Client: My target is a DM13 domain-containing protein from Candidatus Peregrinibacteria: MKKTLIASVALLTLTACQGKSGNEQELSYLLENPLFAERYSEAMVDTMVELEIYEDPITNDEAKMKIIDKTKEKWLEVAQKSRADQRNGSKGSFTAIKEFTTGEVLFSDGKIYISPDFVSAPGPSLHFFLSTVVDPRDAAFPDETAIDIGLMRSNLGTSRYDVTTDVEPIKYRTLVLFDTELERIYGFAQISPLYK

My starting antibody Fv is: VH: QVQLQQPGAELVKPGASVKLSCKASGYTLTDFFIHWVKQRPGRGLEWIGRIYFSLGSAAYNEKFKSKATLTVDKPSSTAYMALSSLTSADSAVYYCARQAVIHDFGLGYWGQGTTLTVSS VL: QAVVTQESALTTSPGETVTLTCRSSTGAVTDDNLANWVQEKPDHLFTGLIGGTSNRVPGVPARFSGSLIGDKAALTITGGQTEDEAIYFCALLYSGTRVFGGGTKLTVL

Co-folded model of the target and the binder:
């Protein structure tokens, strides 16, 4: 029994190390994205509230109602924090140019976060670029300020990208989805702070 | 240490074309642009264009759009500028210069220039 | 099209501070113009000093600094040295096109 538990713990640590590339689908990782955390937390609270509104039989169990109430309290705090994190960053929405591109972007604490409702047309070499230009169509792209922040990880749903140091979010106000082989601007998002 | 190597001189006839080379050495993993600049005696510098080295995406001064074509050959770490329909006005020293994409955005490293002479 | 204007010549002495300016015909110079400063020494030896208005290229001595002063880009040499005698060009970016100024010949006596 104890030797089997020790082997299970070691397997869990090995699985965690080997699963670093798969970490990106775990809920705890997704909740680090404020755009995701807001939507998930609101859905959690709504689900708990609907149990009460529709008088689900579970609400007659006092122990379960305490869990429901604690869950609402916890996830209201998560929603509040996720909204605060967004207010402290810079946000924008994609404008489609040559190809279908939708969703929202948050630039905060040296990271680019992509919203859960992100969808783009696929391409052979899609990268996100940050740039200081307002509209990437106004000059040849990549422009002189454009920074390649990496290959797009998914054409569907949330993702995040680390941005190198020394990038000022107020100056780097445009995220461009660009295919480096087709030399084609799919879409872009203009990113601005809410207040500053 | 970044170095840009250019041939010292090219002699060509009017109406011909020439392809000037700029070999980059000391390359880092940082992306960069190669800019091309024209200098005639007693005159300032004229910007011809630039090319994003890793992608081959070029932009041009409108004055030079029909004159110059910028390309890269990544395996040899070499940028090229082709000049067409040469006239005596094209006789000049042509420089390549490297601009890092991040950090300083400066034209930090220059080749020694290629002197192009267009003469019969 | 845009014209970039610099002082034609300036004189300084070793140890003194000198400021070179770079004016745009289109209006005030801003950070969006990504001002670049380049030094030309004899025998066509070009070295970049400053990019992005104020960012010193690695290896450039700390006595060189870039800034915006009023409506112009500026290169300041603090405690100039005799080897700083050179021609200094600025270049401003306009919608993806670079325009060089005419250059300032700095004499150090």
């Amino acid at each position: 029994m104890k030797k089997t538990l020790i082997a299970s713990v070691a397997l869990l640590t090995l699985t965690a190390c080997q699963g670093k590339s798969g970490n990106e689908q775990e809920l705890s990782y997704l909740l680090e994205n404020p755009l995701f955390a807001e939507r998930y937390s609101e859905a959690m609270v709504d689900t708990m509230v609907e149990l009460e509104i529709y008088e689900d039989p579970i609400t007659n169990d006092e122990a379960k109602m305490k869990i429901i109430d604690k869950t609402k309290e916890k996830w209201l705090e998560v929603a509040q924090k996720s909204r605060a994190d967004q207010r402290n960053g810079s946000k924008g929405s994609f404008t489609a140019i040559k190809e279908f591109t939708t969703g929202e972007v948050l630039f905060s604490d040296g990271k680019i976060y992509i919203s859960p409702d992100f969808v783009s047309a696929p391409g052979p070499s899609l990268h996100f670029f940050l740039s200081t230009v307002v509209d990437p169509r106004d000059a040849a792209f990549p422009d002189e300020t454009a920074i390649d922040i990496g290959l797009m990880r998914s054409n569907l749903g949330t993702s995040r990208y680390d941005v190198t140091t020394d990038v000022e979010p107020i100056k780097y106000r445009t995220l461009v989805l660009f295919d480096t082989e087709l030399e084609r601007i799919y879409g872009f998002a203009q990113i601005s702070p809410l207040y500053k | 240490q970044v170095q840009l190597q250019q041939p010292g001189a090219e002699l060509v006839k009017p109406g011909a074309s020439v392809k000037l080379s700029c070999k980059a050495s000391g390359y880092t993993l940082t992306d960069f642009f190669i800019h091309w600049v024209k200098q005639r005696p007693g005159r300032g510098l004229e910007w011809i264009g630039r090319i994003y080295f890793s992608l081959g995406s070029a932009a041009y001064n409108e004055k030079f759009k029909s004159k110059a074509t910028l390309t890269v050959d990544k395996p040899s770490s070499t940028a090229y500028m082709a000049l067409s329909s040469l006239t005596s006005a094209d006789s000049a020293v042509y420089y390549c210069a490297r601009q890092a994409v991040i950090h300083d955005f400066g034209l930090g490293y220059w080749g020694q220039g290629t002197t192009l002479t267009v003469s019969s | 099209q845009a014209v970039v204007t610099q002082e034609s010549a300036l004189t300084t002495s070793p140890g003194e501070t000198v400021t070179l300016t770079c004016r745009s015909s289109t209006g005030a110079v801003t950070d969006d113009n990504l001002a670049n400063w380049v030094q030309e020494k004899p025998d066509h030896l070009f070295t970049g000093l400053i990019g992005g208005t104020s960012n010193r290229v690695p290896g450039v001595p700390a006595r060189f600094s870039g800034s915006l002063i009023g409506d112009k880009a500026a290169l300041t040499i603090t405690g100039g040295q005799t080897e700083d005698e050179a021609i200094y060009f600025c270049a401003l970016l306009y919608s993806g096109t670079r325009v060089f100024g005419g250059g300032t010949k700095l004499t150090v006596l």

Where does it sit?

Consultant: On a patch of strands and loops centred on Pro142 to Asp148. Numbering is sequential along each chain; binder residues carry VH or VL, and all others are the target's. Every structure and binding effect here is computed, not measured.

Client: VH Tyr52 touches Pro142, and VH Ile102 touches Ile147. True or false: phenylalanine in place of VH Tyr52, with tyrosine in place of VH Ile102, would cost some binding.

Consultant: False; predicted binding improves, making this the current lead. The phenylalanine keeps Pro142. The tyrosine adds Thr165, Val167, Tyr172 and a hydrogen bond to Asp166's backbone, so its reach probably helps.

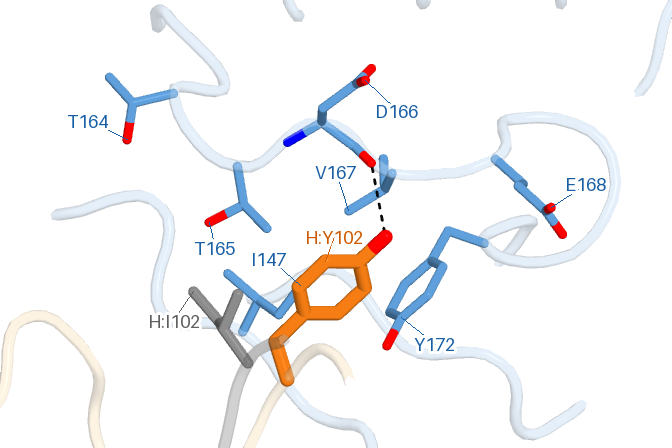
Tyrosine in place of VH Ile102 near Ile147, Asp166 and Tyr172, with the old side chain gray, the new orange and the target blue. The close-ups each come from a single predicted structure, whose polar contacts are dashed; the text goes by what most predictions agree on, which may be fewer bonds.

Client: VH Val101 grazes Glu144 to Ile147, and VH Phe105 rests on Thr145. Could threonine in place of VH Val101, with tryptophan in place of VH Phe105, weaken the interaction?

Consultant: Yes, it likely weakens it greatly. No reliable pose emerges, so contacts cannot explain why.

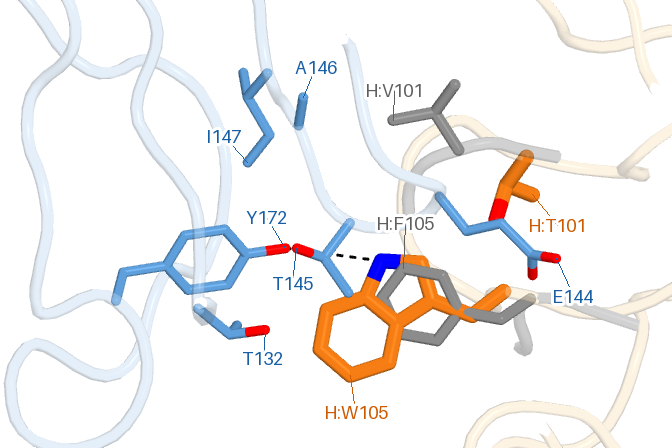
Threonine at VH 101 and tryptophan at VH 105, near Thr145 and Tyr172.

Client: VH Asp31 lies near the like-charged Asp148, and VH Ser57 skims Pro142 and Glu183. How would asparagine in place of VH Asp31, with leucine in place of VH Ser57, change the interaction?

Consultant: It should strengthen it, and both carry forward. The asparagine hydrogen-bonds to Asp148's backbone, while the leucine settles against Pro142 and Glu183. Less repulsion and fuller packing may both contribute.

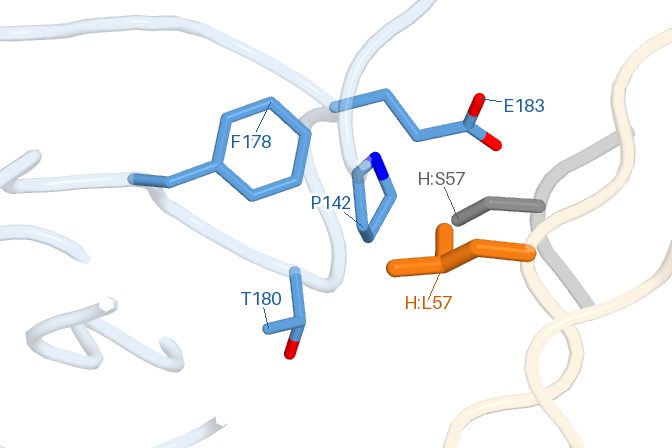
Leucine in place of VH Ser57, near Pro142 and Glu183.

Client: VH Gln99 bonds to Glu144's backbone; VH Val101 meets Ala146, Ile147 and Tyr172. How does serine in place of both alter recognition?

Consultant: Predicted recognition worsens. Neither serine holds a steady contact, perhaps being too short, and VH Arg50 loses its salt bridge to Glu144.

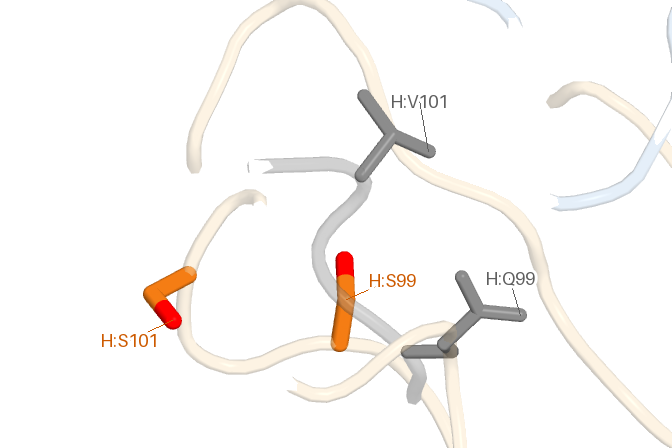
Serines at VH 99 and 101, with the old binder overlaid on the new pose.

Client: VH Leu55 touches Phe129 and Thr180; VH His103 has no lasting contact. Would I regret ordering histidine in place of VH Leu55, with proline in place of VH His103?

Consultant: No, modelled binding improves, and this becomes the current lead. The new histidine meets His127 and Thr180 and hydrogen-bonds to Asp148. The proline makes no steady contact, though it might stiffen its loop.

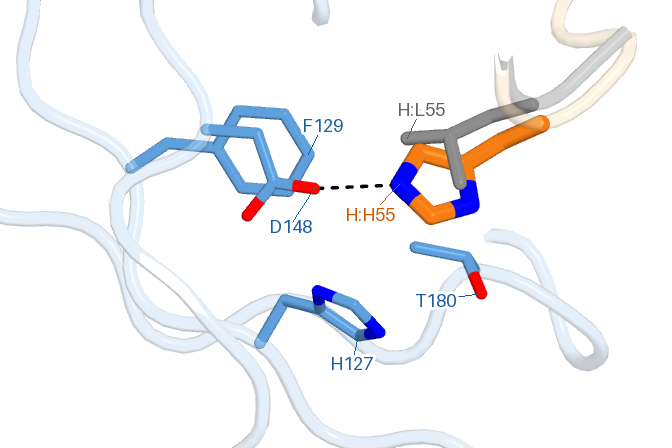
Histidine in place of VH Leu55, near His127, Asp148 and Thr180.

Client: VH Leu57 contacts Pro142, Phe178, Thr180 and Glu183; VL Arg98 pairs with Glu144. Is the effect on affinity of tryptophan in place of VH Leu57, with lysine in place of VL Arg98, positive, negative or null?

Consultant: Strongly negative in the prediction, with no trustworthy pose. The tryptophan may be too bulky, or the lysine a poorer partner for Glu144.

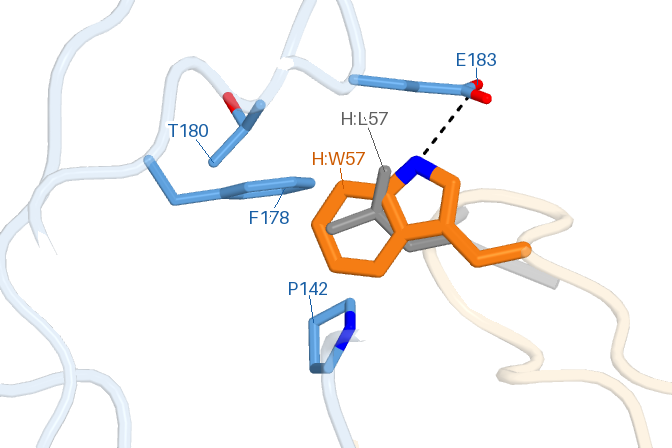
Tryptophan in place of VH Leu57, near Pro142 and Phe178.

Client: VH Arg50 bridges to Glu144 and bonds to the Ala140 and Pro142 backbones. VH Phe52 touches Phe129, Pro142 and Asp148. True or false: lysine in place of VH Arg50, with valine in place of VH Phe52, would cost binding.

Consultant: True, predicted binding falls sharply and the pose shifts. Lysine keeps only the salt bridge, and valine loses steady contact. Charge alone apparently cannot replace arginine's branched set of hydrogen-bond donors.

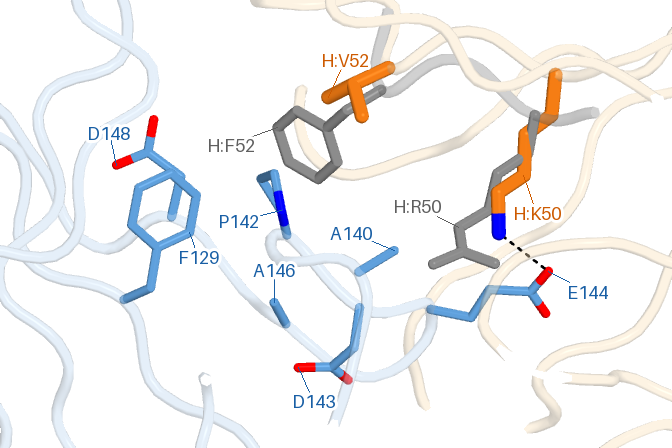
Lysine at VH 50 and valine at VH 52, near Pro142 and Glu144.

Client: The next variant has phenylalanine in place of VH His55, threonine in place of VH Val101, tryptophan in place of VH Phe105 and leucine in place of VL Tyr94. The histidine meets His127, Asp148 and Thr180; the valine, Thr145 and Ile147; the old phenylalanine, Thr145 and Tyr172; the tyrosine, nothing steadily. Could this weaken the interaction?

Consultant: Unlikely; it should strengthen it, so all four join the current lead. VH Phe55 adds Phe129, the threonine bonds to Ala146's backbone, and the tryptophan reaches Thr132 and hydrogen-bonds to Tyr172. The leucine makes no steady contact. The same threonine and tryptophan fare badly in the earlier variant, so their value seems to depend on the surrounding residues.

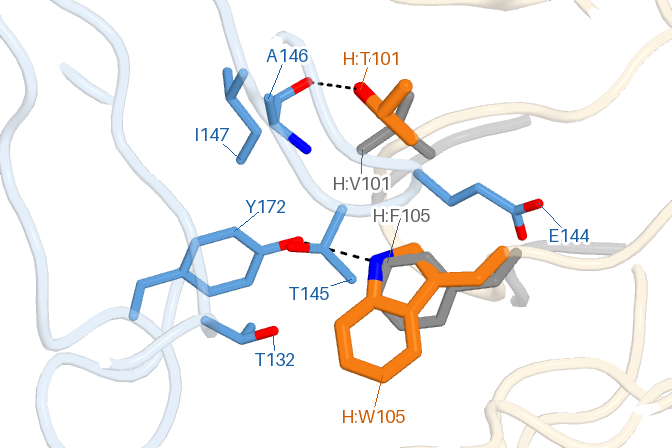
Threonine at VH 101 and tryptophan at VH 105, near Thr132, Ala146 and Tyr172.

Client: VH Arg50 still grips the Glu144 loop, and VL Leu34 touches Thr145. How would glycine in place of VH Arg50, with proline in place of VL Leu34, change the interaction?

Consultant: It would likely weaken it severely; no convincing pose appears. Glycine has no side chain for those bonds, and proline may distort its own loop.

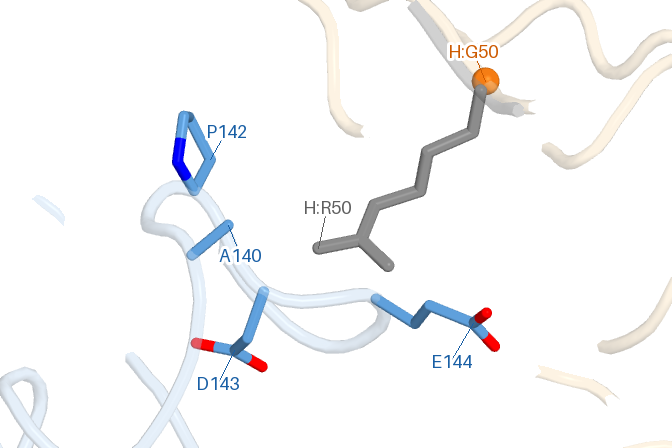
Glycine in place of VH Arg50, overlaid on the earlier pose near Pro142 and Glu144.

Client: VH Asn31 bonds to Asp148's backbone, and VH Tyr102 to those of Asp166 and Val167. How does leucine in place of VH Asn31, with aspartate in place of VH Tyr102, alter recognition?

Consultant: Modelled recognition worsens greatly. Both positions still touch the target, but those bonds vanish. Leucine's side chain cannot hydrogen-bond, and aspartate is short and probably unwelcome on this acidic surface.

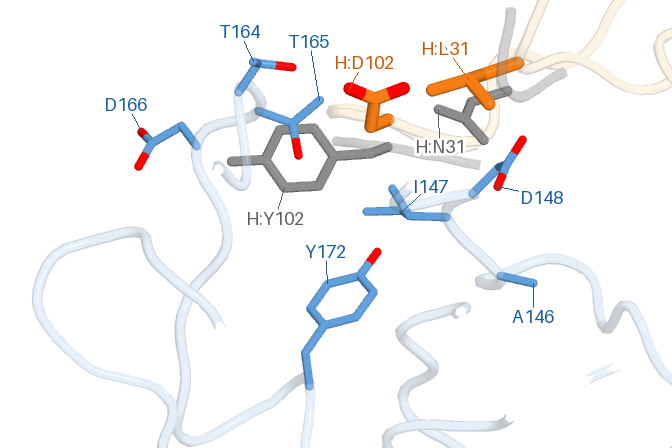
Leucine at VH 31 and aspartate at VH 102, near Ile147, Asp148 and Thr165.

Client: VH Asn31 also touches Ile147, and VH Trp105 spans Thr132, Thr145 and Tyr172. Is isoleucine in place of VH Asn31, with leucine in place of VH Trp105, something I'd regret ordering?

Consultant: Probably; predicted binding gets worse. Isoleucine keeps the packing without the Asp148 bond, and leucine retains only Thr145. Both lose a hydrogen bond, which plausibly matters.

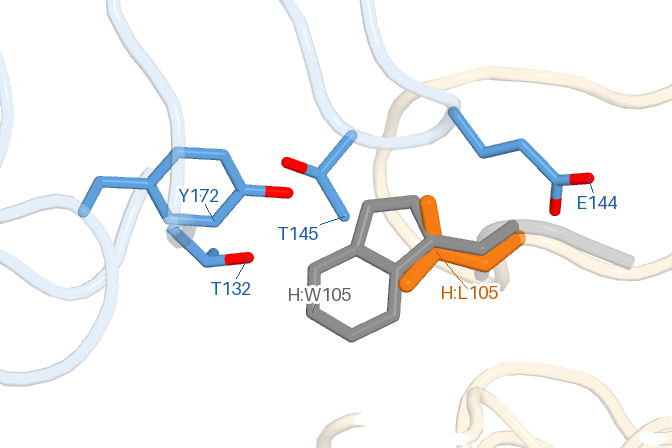
Leucine in place of VH Trp105, near Thr145 and Tyr172.

Client: Consider tyrosine in place of VH Arg50, serine in place of VH Thr101, arginine in place of VH Tyr102 and phenylalanine in place of VL Leu34. The originals contact Glu144, Ala146, Asp166 and Thr145 respectively, among others. Is the effect on affinity positive, negative or null?

Consultant: Computed to be very negative. The phenylalanine gains Thr132, but the new tyrosine loses the Glu144 salt bridge, the serine sheds its packing, and the arginine trades the Asp166 and Val167 bonds for one to Thr164. Those losses presumably dominate.

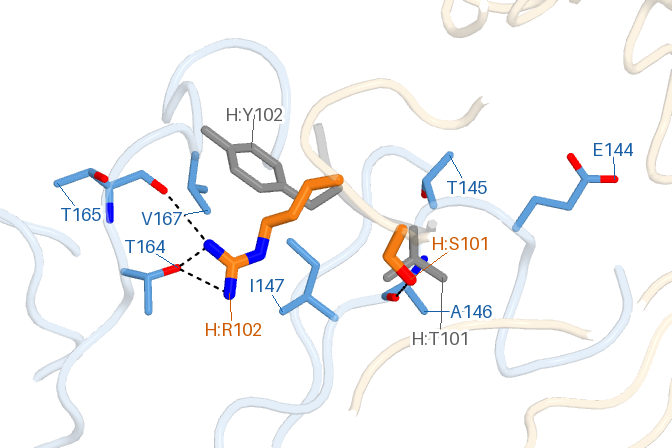
Serine at VH 101 and arginine at VH 102, near Ala146 and Thr164.

Client: VH His35 brushes Glu144, and VH Thr101 lies along Glu144 to Ala146. True or false: tyrosine in place of VH His35, with methionine in place of VH Thr101, would cost binding.

Consultant: True, the predicted loss is large. The tyrosine hydrogen-bonds to Glu144, but methionine loses steady contact and VH Tyr102 loses its backbone bonds. The longer side chain may displace that loop.

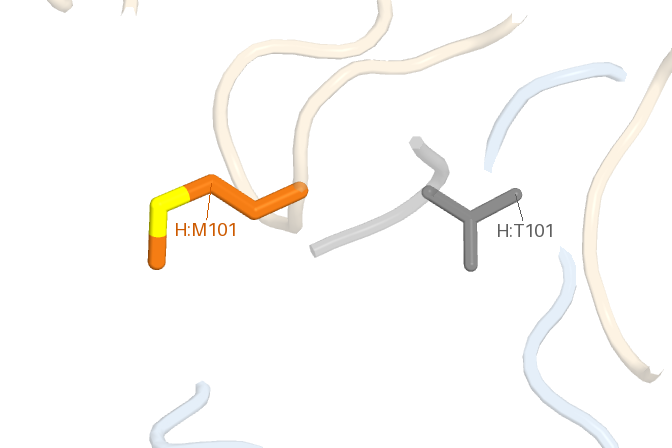
Methionine in place of VH Thr101, with the old binder overlaid on the new pose.

Client: With VH Arg50 holding Glu144 and VH Tyr102 reaching Asp166, could threonine in place of the former and isoleucine in place of the latter weaken the interaction?

Consultant: Yes, it likely weakens it drastically, leaving no dependable pose. Both replacements seem too short to preserve those bonds.

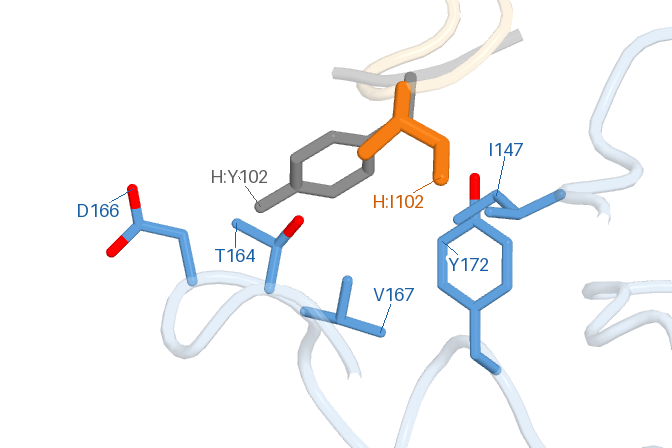
Isoleucine in place of VH Tyr102, overlaid on the earlier pose near Ile147 and Tyr172.

Client: VH Asn31 sits against Asp148, and VH Leu57 against Pro142 and Glu183. How would arginine in place of both change the interaction?

Consultant: It is expected to weaken it greatly, despite new salt bridges to Asp148 and Glu183. VH Phe52 loses Phe129, and VH Phe55 loses His127 and Asp148, suggesting that the long arginines disturb the aromatic packing.

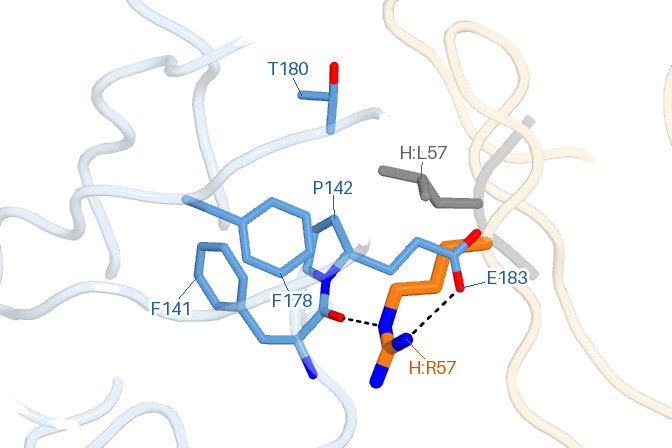
Arginine in place of VH Leu57, near Pro142 and Glu183.

Client: How does arginine in place of VH Asn31, beside Asp148, with isoleucine in place of VH Arg50, the partner of Glu144, alter recognition?

Consultant: Predicted recognition becomes far worse, with no credible pose. Losing the arginine's bonds at VH 50 is a plausible cause, though the other mutation may contribute.

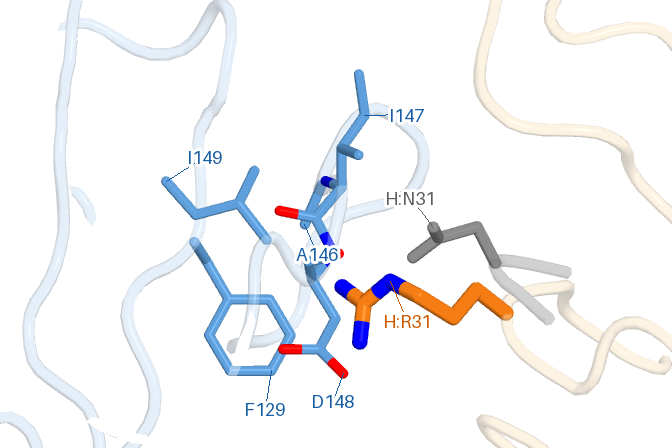
Arginine in place of VH Asn31, overlaid on the earlier pose near Ile147 and Asp148.

Client: Which design is best overall?

Consultant: The current lead, from the variant introducing VH Phe55. It has a confidently modelled interface and far better predicted binding than the start: VH: QVQLQQPGAELVKPGASVKLSCKASGYTLTNFFIHWVKQRPGRGLEWIGRIFFSFGLAAYNEKFKSKATLTVDKPSSTAYMALSSLTSADSAVYYCARQATYPDWGLGYWGQGTTLTVSS VL: QAVVTQESALTTSPGETVTLTCRSSTGAVTDDNLANWVQEKPDHLFTGLIGGTSNRVPGVPARFSGSLIGDKAALTITGGQTEDEAIYFCALLLSGTRVFGGGTKLTVL

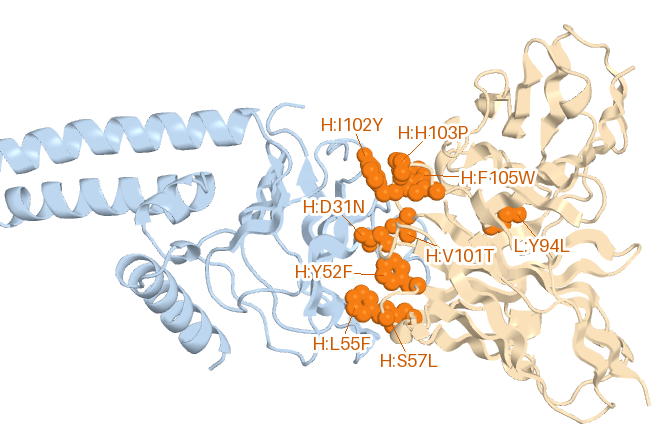
The final complex, with the target pale blue, the binder pale orange and the changed side chains as orange spheres.

Client: What does this target want from a binder?

Consultant: The predictions favor arginines at VH 50 and VL 98 around Glu144, with VH Phe33, VH Gln99 and VL Leu34 along the same loop. They favor phenylalanines at VH 52 and 55 against Phe129, leucine at VH 57 on Pro142, and a neutral hydrogen-bonding residue at VH 31 beside Asp148. Compact threonine suits VH 101 in this setting, while hydrogen-bonding aromatics at VH 102 and 105 reach Asp166 and Tyr172. Because mutations come in groups, individual credit remains uncertain. The predictions argue against replacing VH Arg50, shrinking those aromatics, or adding arginines merely because the target's surface is acidic.